The target was a NIPSNAP family protein from Kitasatospora, with this sequence: MITCVVEYVIDPAQIEAFERFGRRWMELVNRHGGTHHGYFLPAEGASDKALALFSFPSLAAYEQYRTLFGKDPDFIEADHIRDDSGCVLRYERTFMRPLLPDPSP

The starting design was a 94-residue minibinder: SFIEELRELAEESERRGFVLNEAKEKLRKLFKKYGIDPKAVDKIVEFKLKDERKAKDAEELRRKFEELLRSLAGELGSSETAEILYDLFFSQGP

Computed backbone of the complex, before any changes:
Amino acid sequence: MITCVVEYVIDPAQIEAFERFGRRWMELVNRHGGTHHGYFLPAEGASDKALALFSFPSLAAYEQYRTLFGKDPDFIEADHIRDDSGCVLRYERTFMRPLLPDPSP
Amino acid sequence: SFIEELRELAEESERRGFVLNEAKEKLRKLFKKYGIDPKAVDKIVEFKLKDERKAKDAEELRRKFEELLRSLAGELGSSETAEILYDLFFSQGP
Repeated sequence: MITCVVEYVIDPAQIEAFERFGRRWMELVNRHGGTHHGYFLPAEGASDKALALFSFPSLAAYEQYRTLFGKDPDFIEADHIRDDSGCVLRYERTFMRPLLPDPSP
Repeated sequence: SFIEELRELAEESERRGFVLNEAKEKLRKLFKKYGIDPKAVDKIVEFKLKDERKAKDAEELRRKFEELLRSLAGELGSSETAEILYDLFFSQGP
């Protein structure tokens, strides 16, 4: 299992667009072989930082999902939310090995 | 070479991610280094902002984008260069 961690610098004035962007991408990741763990937004102390985490069974599974970028109309529409609003000022992806707690019986 | 450095830039974008303005600035520097008019990058950015939605689907978008690249510079007309630039601007993801 591999986890993609995306660190965002966002425009706080465009937070509603960023929320729409995040909701759409959670849906697309979940539909296309991934598991989205959520978007994490500024809460206290006014900040321009956000975080998203989602996982795939392997890098190969991630690469299959990625083949839809720039091709599938739903993926293109989802990218347009970011592009049209300017809600993301910078972002950085890091691929990590998850170390998660054991699920309770 | 230009294509090797362009490929490296695209690989970096795939891992780290670039917003439009980052891609613009990095490509302008690369174009200048290899003697390609950096204003060609400005035309590519303009195409993304103004013309992307005019295409009915991704296939038409790719075709129009390739036509633009050939009109801007001979170095940009190759199939490999067009594919890399297309991915850089239209295949970004979350």

Every structure and outcome here came from computation, not from experiment.

The first step was S13→G, in the binder's first helix, where the serine only grazed target R93. Predicted affinity was essentially unchanged, so the starting sequence remained the working design. Glycine grazed the same residue, which suggested that the serine's hydroxyl had contributed little.

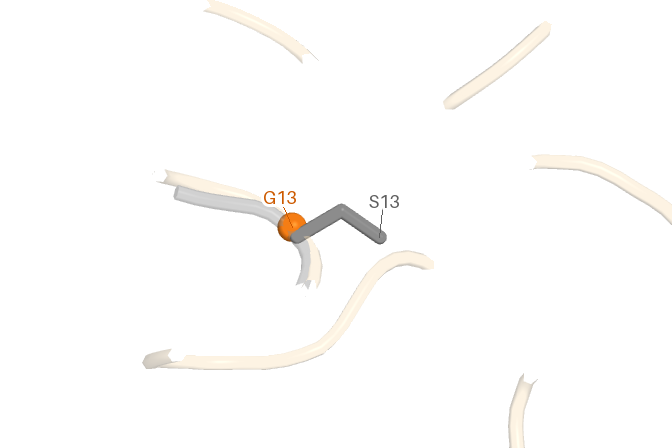
Binder S13→G, with no target residue near enough to draw; close-ups show the old side chain in gray, the new in orange and target residues in blue. These views use one predicted model apiece and draw its polar contacts as dashes; the text counts only contacts that most of the models share.

Next came R16→L/F18→I/F90→W/S91→N. Binder R16 lay against target E92, near the like-charged R90, and shared a backbone hydrogen bond with target R93. Binder F18 brushed target Y91, binder F90 brushed target F69 and G70, and binder S91 rested on that F69 and hydrogen-bonded to its backbone. The result was a much poorer predicted binder and was dropped. It could not be placed reliably on the target, and no single substitution could be blamed.

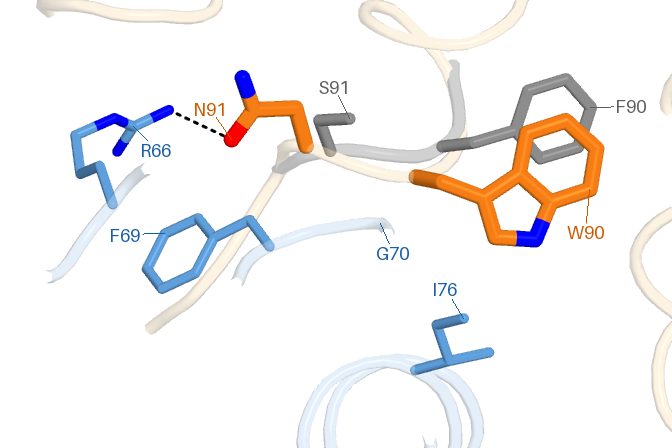
Binder F90→W/S91→N, with target R66, F69, G70 and I76.

P94→L changed the binder's C-terminal residue, which nestled against target W25, F54 and F69 while its backbone hydrogen-bonded to target R93. Predicted affinity was far lower, and proline stayed. No dependable binding arrangement emerged. Leucine is also hydrophobic, so this aromatic pocket probably depended on the compact shape or rigidity of the proline ring.

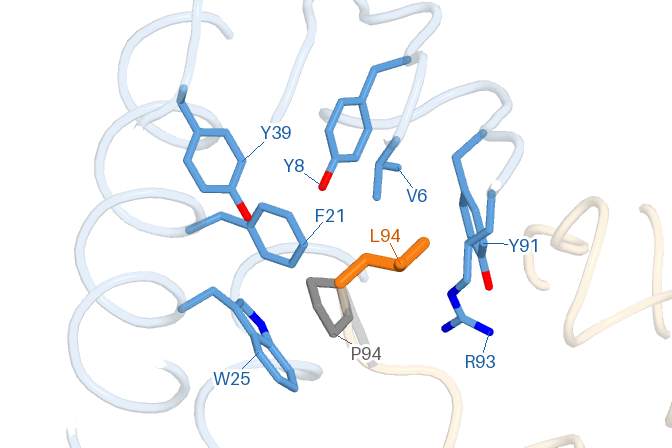
Binder P94→L, with target V6, Y8, F21, W25, Y39, Y91 and R93.

R15→P replaced an arginine in the binder's first helix that only skimmed target R93. This made a much poorer predicted binder, which was set aside. Its position on the target was uncertain. Proline restricts the backbone and lacks an amide hydrogen, so it may have distorted a stretch where both neighbors made backbone hydrogen bonds to the target.

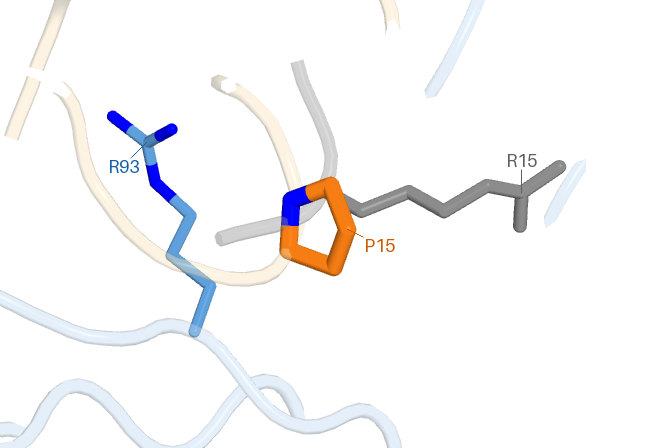
Binder R15→P, with target R93.

The next step was E14→F/V19→T/K48→Q/S91→A. Binder E14 lay along target R66 in a salt bridge, with its backbone bonded to target R93. Binder V19 sat against target V88, L89 and Y91, binder K48 paired with the opposite charge of target D83, and binder S91 touched and hydrogen-bonded to target F69. Predicted affinity was higher, and all four substitutions entered the working design.

The new F14 spread across target Y62, R66, F69 and R93, with backbone bonds to target Y91 and R93. On the binder, A91 still touched target F69, S13 gained a backbone bond to target Y91, and T19 and Q48 had no lasting contacts. Burying an aromatic ring may have outweighed two lost salt bridges, but the substitutions came together and none could take the credit alone.

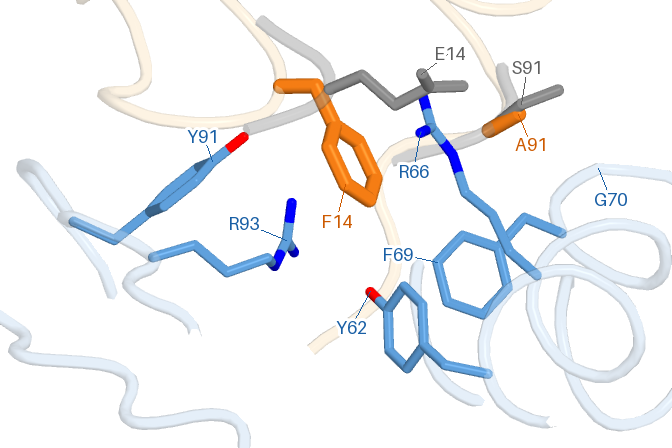
Binder E14→F/S91→A, with target Y62, R66, F69, G70, Y91 and R93.

In the binder's third helix, R53→K exchanged an arginine that leaned on target H80, hydrogen-bonded to it and formed a salt bridge with target D84. Predicted affinity hardly moved, and arginine was retained. Lysine held none of those contacts steadily, so they were probably worth little overall, as is common for polar contacts that compete with water.

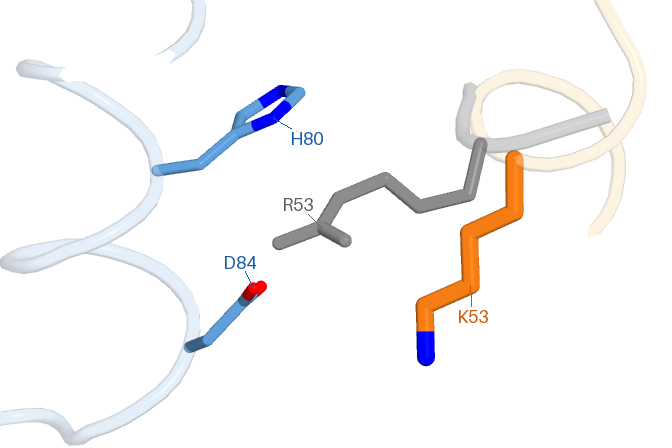
Binder R53→K, with target H80 and D84.

Next door, E52→A replaced a binder glutamate that hydrogen-bonded to target H80. The variant was a better predicted binder and became the working design. Alanine itself found no steady partner. Binder T19 settled onto target V88 and L89, binder S13 switched its backbone bond from target Y91 to R93, and binder F14 left target Y62 and F69. The glutamate had been close to target D83 in the starting design, so removing a negative charge beside an acidic patch may have helped, as may alanine's preference for helices.

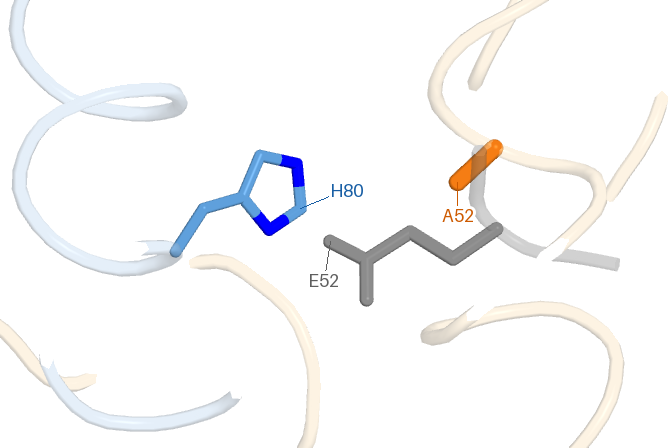
Binder E52→A, with target H80.

F18→M altered a binder loop residue in glancing contact with target Y91. It was about as good a predicted binder and was not adopted. Methionine made the same light contact, while binder R16 regained its backbone bond with target R93. An aromatic ring appeared unnecessary at this position.

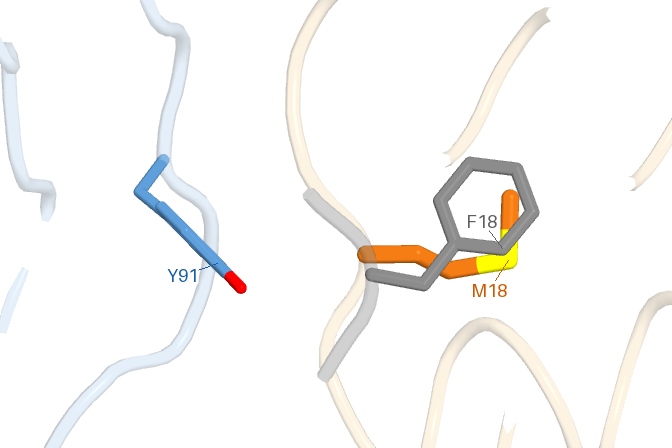
Binder F18→M, with target Y91.

R16→L was then tried alone, at a point when the binder's arginine rested against target E92. Predicted affinity came out much lower, so arginine stayed. Leucine still touched target E92 and made a backbone bond with target Y91. Around it, binder F14 gained contacts, but binder S13 lost its bond to target R93 and binder T19 left target V88 and Y91. A positive side chain beside the target's glutamate may have helped align this segment in a way that a hydrocarbon could not.

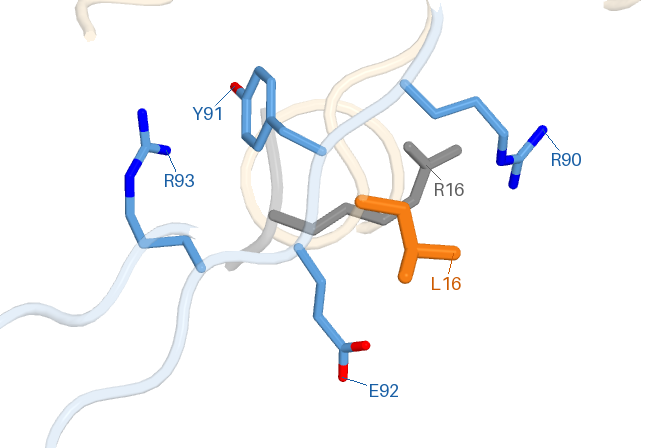
Binder R16→L, with target R90, Y91, E92 and R93.

S13→G came up again, with the binder's serine now hydrogen-bonded through its backbone to target R93. Predicted affinity was higher, and glycine joined the working design. That bond survived, and new ones linked the backbone of binder F14 to target R66, and binder R16 to the backbone of target Y91. Glycine's flexibility may have let its neighbors settle. The same substitution had been neutral earlier, so its value apparently depended on the intervening changes.

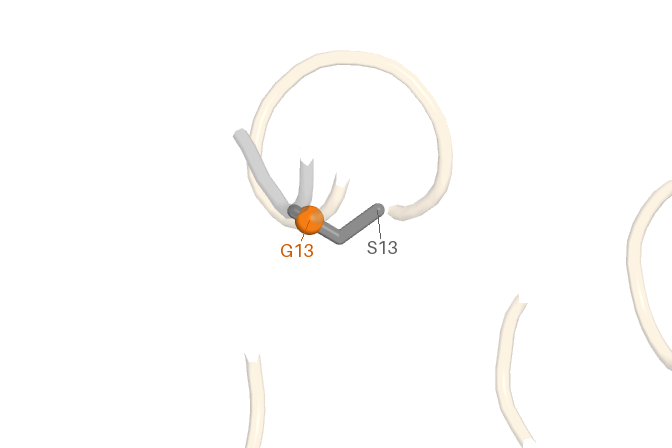
Binder S13→G, with no target residue close enough to be shown.

E22→L, in the binder's second helix, changed a glutamate at the fringe of target L89 and R90. A much poorer predicted binder resulted, and it was discarded. Leucine made no sustained contact. Binder F14 and R15 picked up some interactions, but F14 lost its bond to target R66, and binder R16 lost its hold on target Y91 and E92. The glutamate may have offered a longer-range attraction to target R90, although its slight direct contacts did not explain so large an effect.

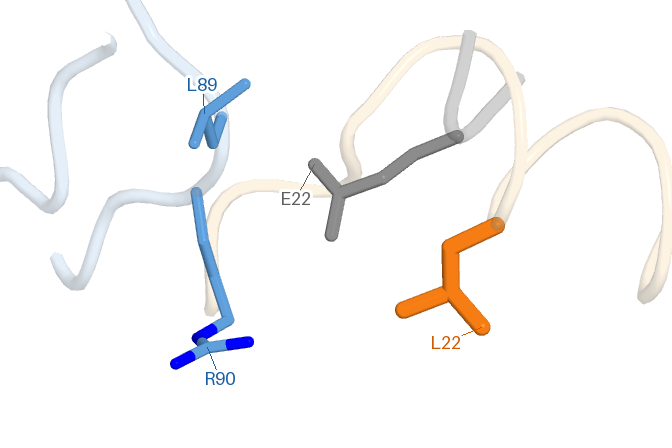
Binder E22→L, with target L89 and R90.

In the binder's fifth helix, F90→I replaced a residue whose backbone hydrogen-bonded to that of target G70. Predicted affinity was far lower, and phenylalanine was kept. Isoleucine lost the bond and merely brushed target D79, and a few new contacts elsewhere did not compensate. Because isoleucine branches close to the backbone, it may have disturbed the helix end that led into the binder's tail.

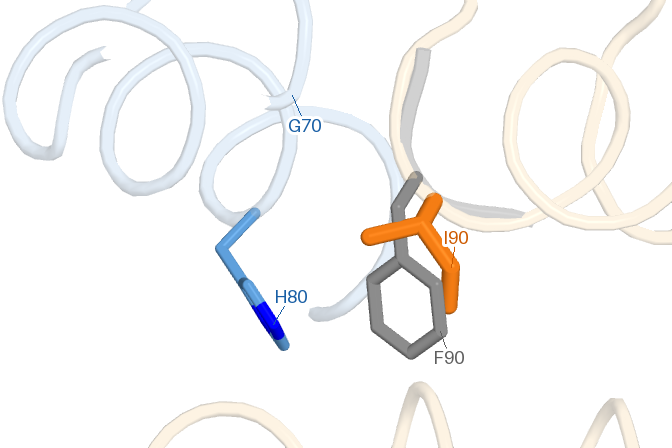
Binder F90→I, with target G70 and H80.

F14→I/R16→V/E22→D/G93→D followed. Binder F14 lay on target R66 and made backbone bonds to it and to target R93, while binder R16 engaged target Y91, E92 and R93. Binder E22 skirted target L89 and R90, and the backbone of binder G93 bonded to target D79, R82 and Y91. The combination was a much poorer predicted binder and was rejected. It yielded no trustworthy complex. An aspartate near target D79 could have brought crowding and repulsion, but the other substitutions were plausible causes too.

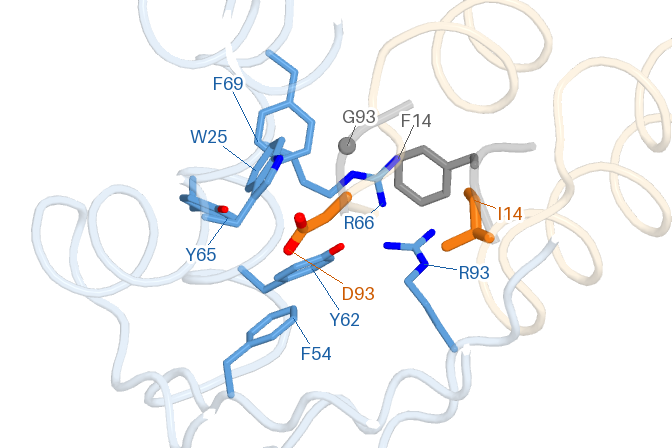
Binder F14→I/G93→D, with target W25, F54, Y62, Y65, R66, F69 and R93.

F14→W enlarged the binder ring that lay on target R66, at a residue with backbone bonds to target R66 and R93. Predicted affinity stayed level, so the working design kept phenylalanine. Tryptophan preserved those interactions and also reached target Y62 and E63, while binder R15 gained a backbone bond to target R93. The site seemed to have room for a larger aromatic group without rewarding it.

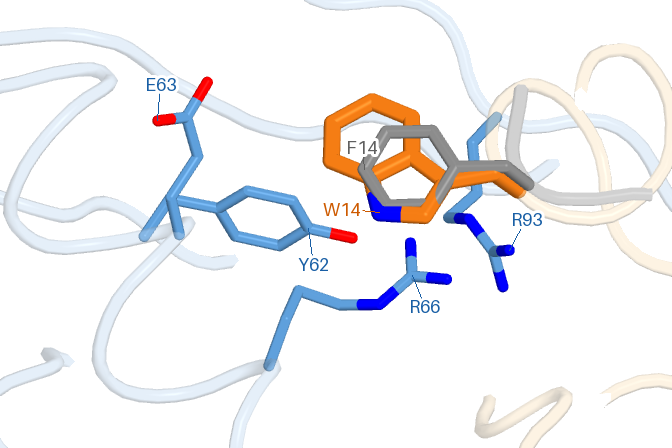
Binder F14→W, with target Y62, E63, R66 and R93.

Another step combined F18→E/L49→K/Y86→H/F90→Y. Binder F18 lightly touched target R82 and Y91, as binder L49 did target D83 and D84. Binder Y86 and F90 both hydrogen-bonded to the backbone of target G70, with the tyrosine also resting on it. Predicted affinity was much lower, and none was carried forward.

Binder H86 preserved the tyrosine's contacts, but Y90 lost its backbone bond, K49 had no stable partner and E18 only grazed target L89 and R90. The missing bond echoed F90→I, although putting charges at two hydrophobic positions could also have mattered.

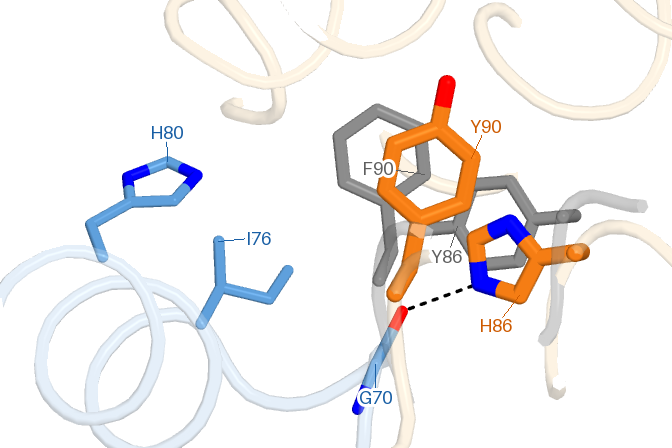
Binder Y86→H/F90→Y, with target G70, I76 and H80.

G17→I added a side chain in the loop after the binder's first helix, where glycine had faint contact with target Y91 and R93. This was a far poorer predicted binder, and glycine remained. Isoleucine pressed against target R90 and Y91, making a backbone bond with the latter, and binder E11 gained a salt bridge to target R66. However, binder F14 and R16 lost their respective bonds to target R66 and Y91, and binder T19 left target V88. The loop probably needed glycine's freedom to position those neighbors.

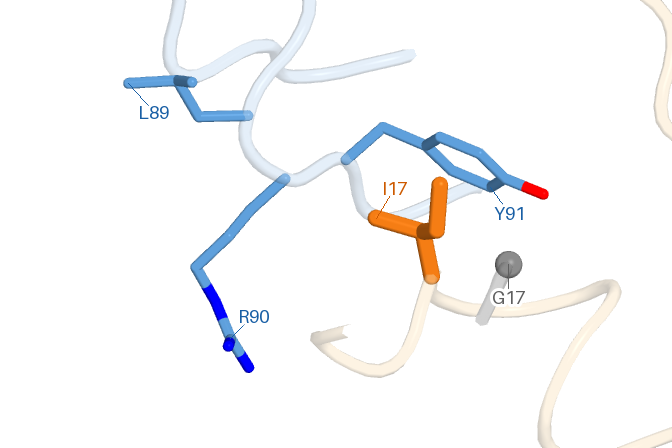
Binder G17→I, with the old binder laid onto the new pose beside target L89, R90 and Y91.

Then came R53→Q/Y86→L/F90→Q/G93→E. Binder R53 formed a salt bridge with target D84, binder Y86 and F90 held target G70, and the backbone of binder G93 bonded to target D79, R82 and Y91. With predicted affinity much lower, the working design stood. The variant had no reliable placement. Once again an acidic residue had replaced the tail's glycine, but both partners of target G70 had changed as well, leaving the cause unresolved.

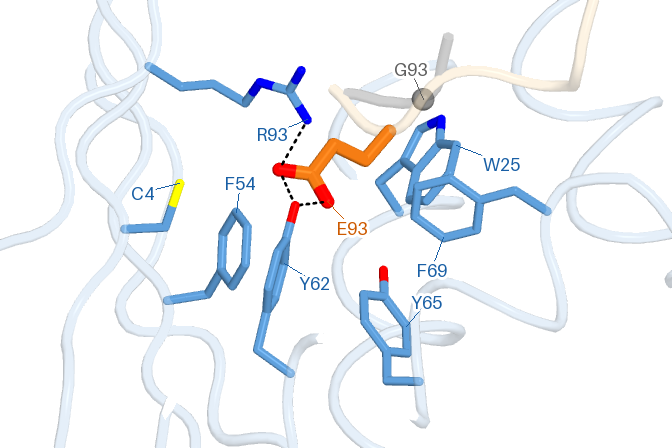
Binder G93→E, with target C4, W25, F54, Y62, Y65, F69 and R93.

A91→W replaced the alanine in the binder's tail that sat against target F69. It gave a much poorer predicted binder and was not kept. Tryptophan covered target F69 and G70 and made a backbone bond to target R66, while binder P94 added contact with target F54. These gains did not explain the outcome. Possibly the large ring strained a loop that had accommodated serine and alanine.

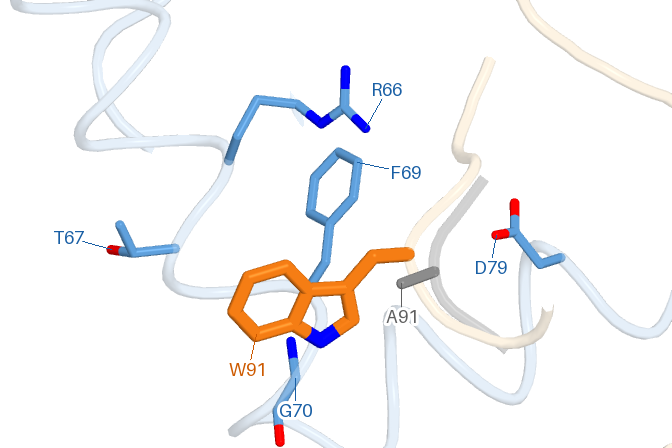
Binder A91→W, with target R66, T67, F69, G70 and D79.

R15→Y changed a binder arginine that just reached target E92 and R93. Predicted affinity was far lower, and arginine stayed. Tyrosine lay against target F95 and made a backbone bond with target R93. Although binder G13 and F14 gained contacts, F14 lost its bond to target R66, and binder R16 lost its interactions with target Y91 and E92. As with proline at this position, the cost may have come from unsettling the neighbors.

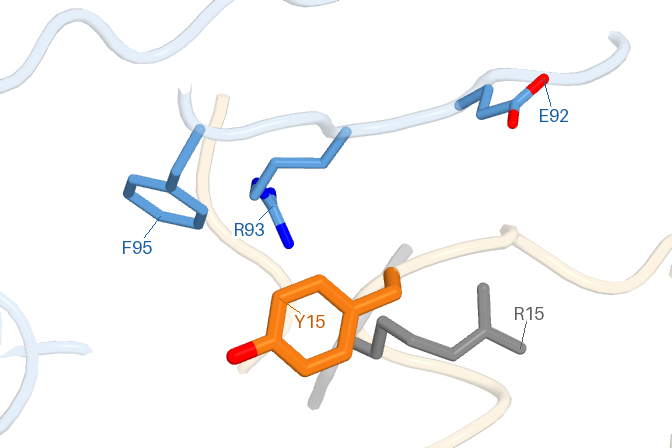
Binder R15→Y, with target E92, R93 and F95.

The best design overall carried S13→G/E14→F/V19→T/K48→Q/E52→A/S91→A. It was a far better predicted binder than the start, with a confidently modelled interface.

Its sequence was: SFIEELRELAEEGFRRGFTLNEAKEKLRKLFKKYGIDPKAVDKIVEFQLKDARKAKDAEELRRKFEELLRSLAGELGSSETAEILYDLFFAQGP

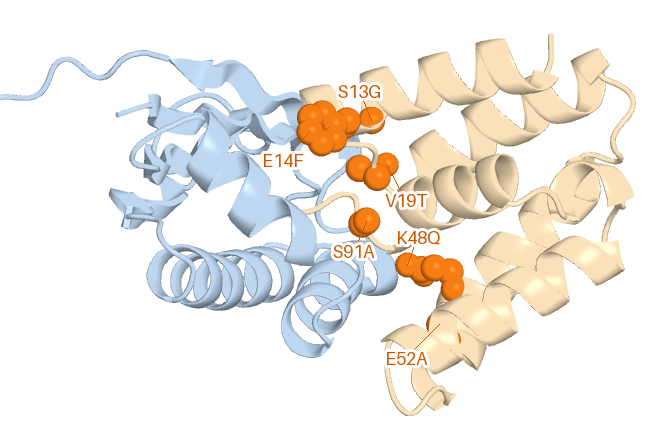
The whole final complex, with the target in pale blue, the binder in pale orange and side chains that differ from the start as orange spheres.

Against this target, the predictions favored two main contact regions, both rich in backbone hydrogen bonds. One was the binder's C-terminal end. There, Y86 and F90 held target G70, a small residue at binder position 91 met target F69, and binder G93 bonded to target D79, R82 and Y91. Binder P94 fitted against the aromatic target residues F21, W25 and F69. Single substitutions supported phenylalanine at 90, a small side chain at 91 and proline at 94, whereas binder Y86 and G93 were changed only in combinations.

The other region, binder positions 13 to 19, ran along target residues 88 to 93 and reached target R66. It favored glycine at 17, arginine at 15 and 16, and glycine at 13 once other substitutions were in place. Phenylalanine and tryptophan served about equally at 14. Beyond these regions, the predictions preferred glutamate to leucine at binder position 22, near target R90, and alanine to glutamate at 52, near the target's acidic D83.

The changes to avoid were proline at binder position 15, hydrophobic replacements for the charged residues at 15, 16 and 22, isoleucine at 90, leucine at 94, and added bulk at 17 or 91. Larger side chains often touched more of the target without raising predicted affinity, which seemed to depend more on keeping the binder's backbone well placed.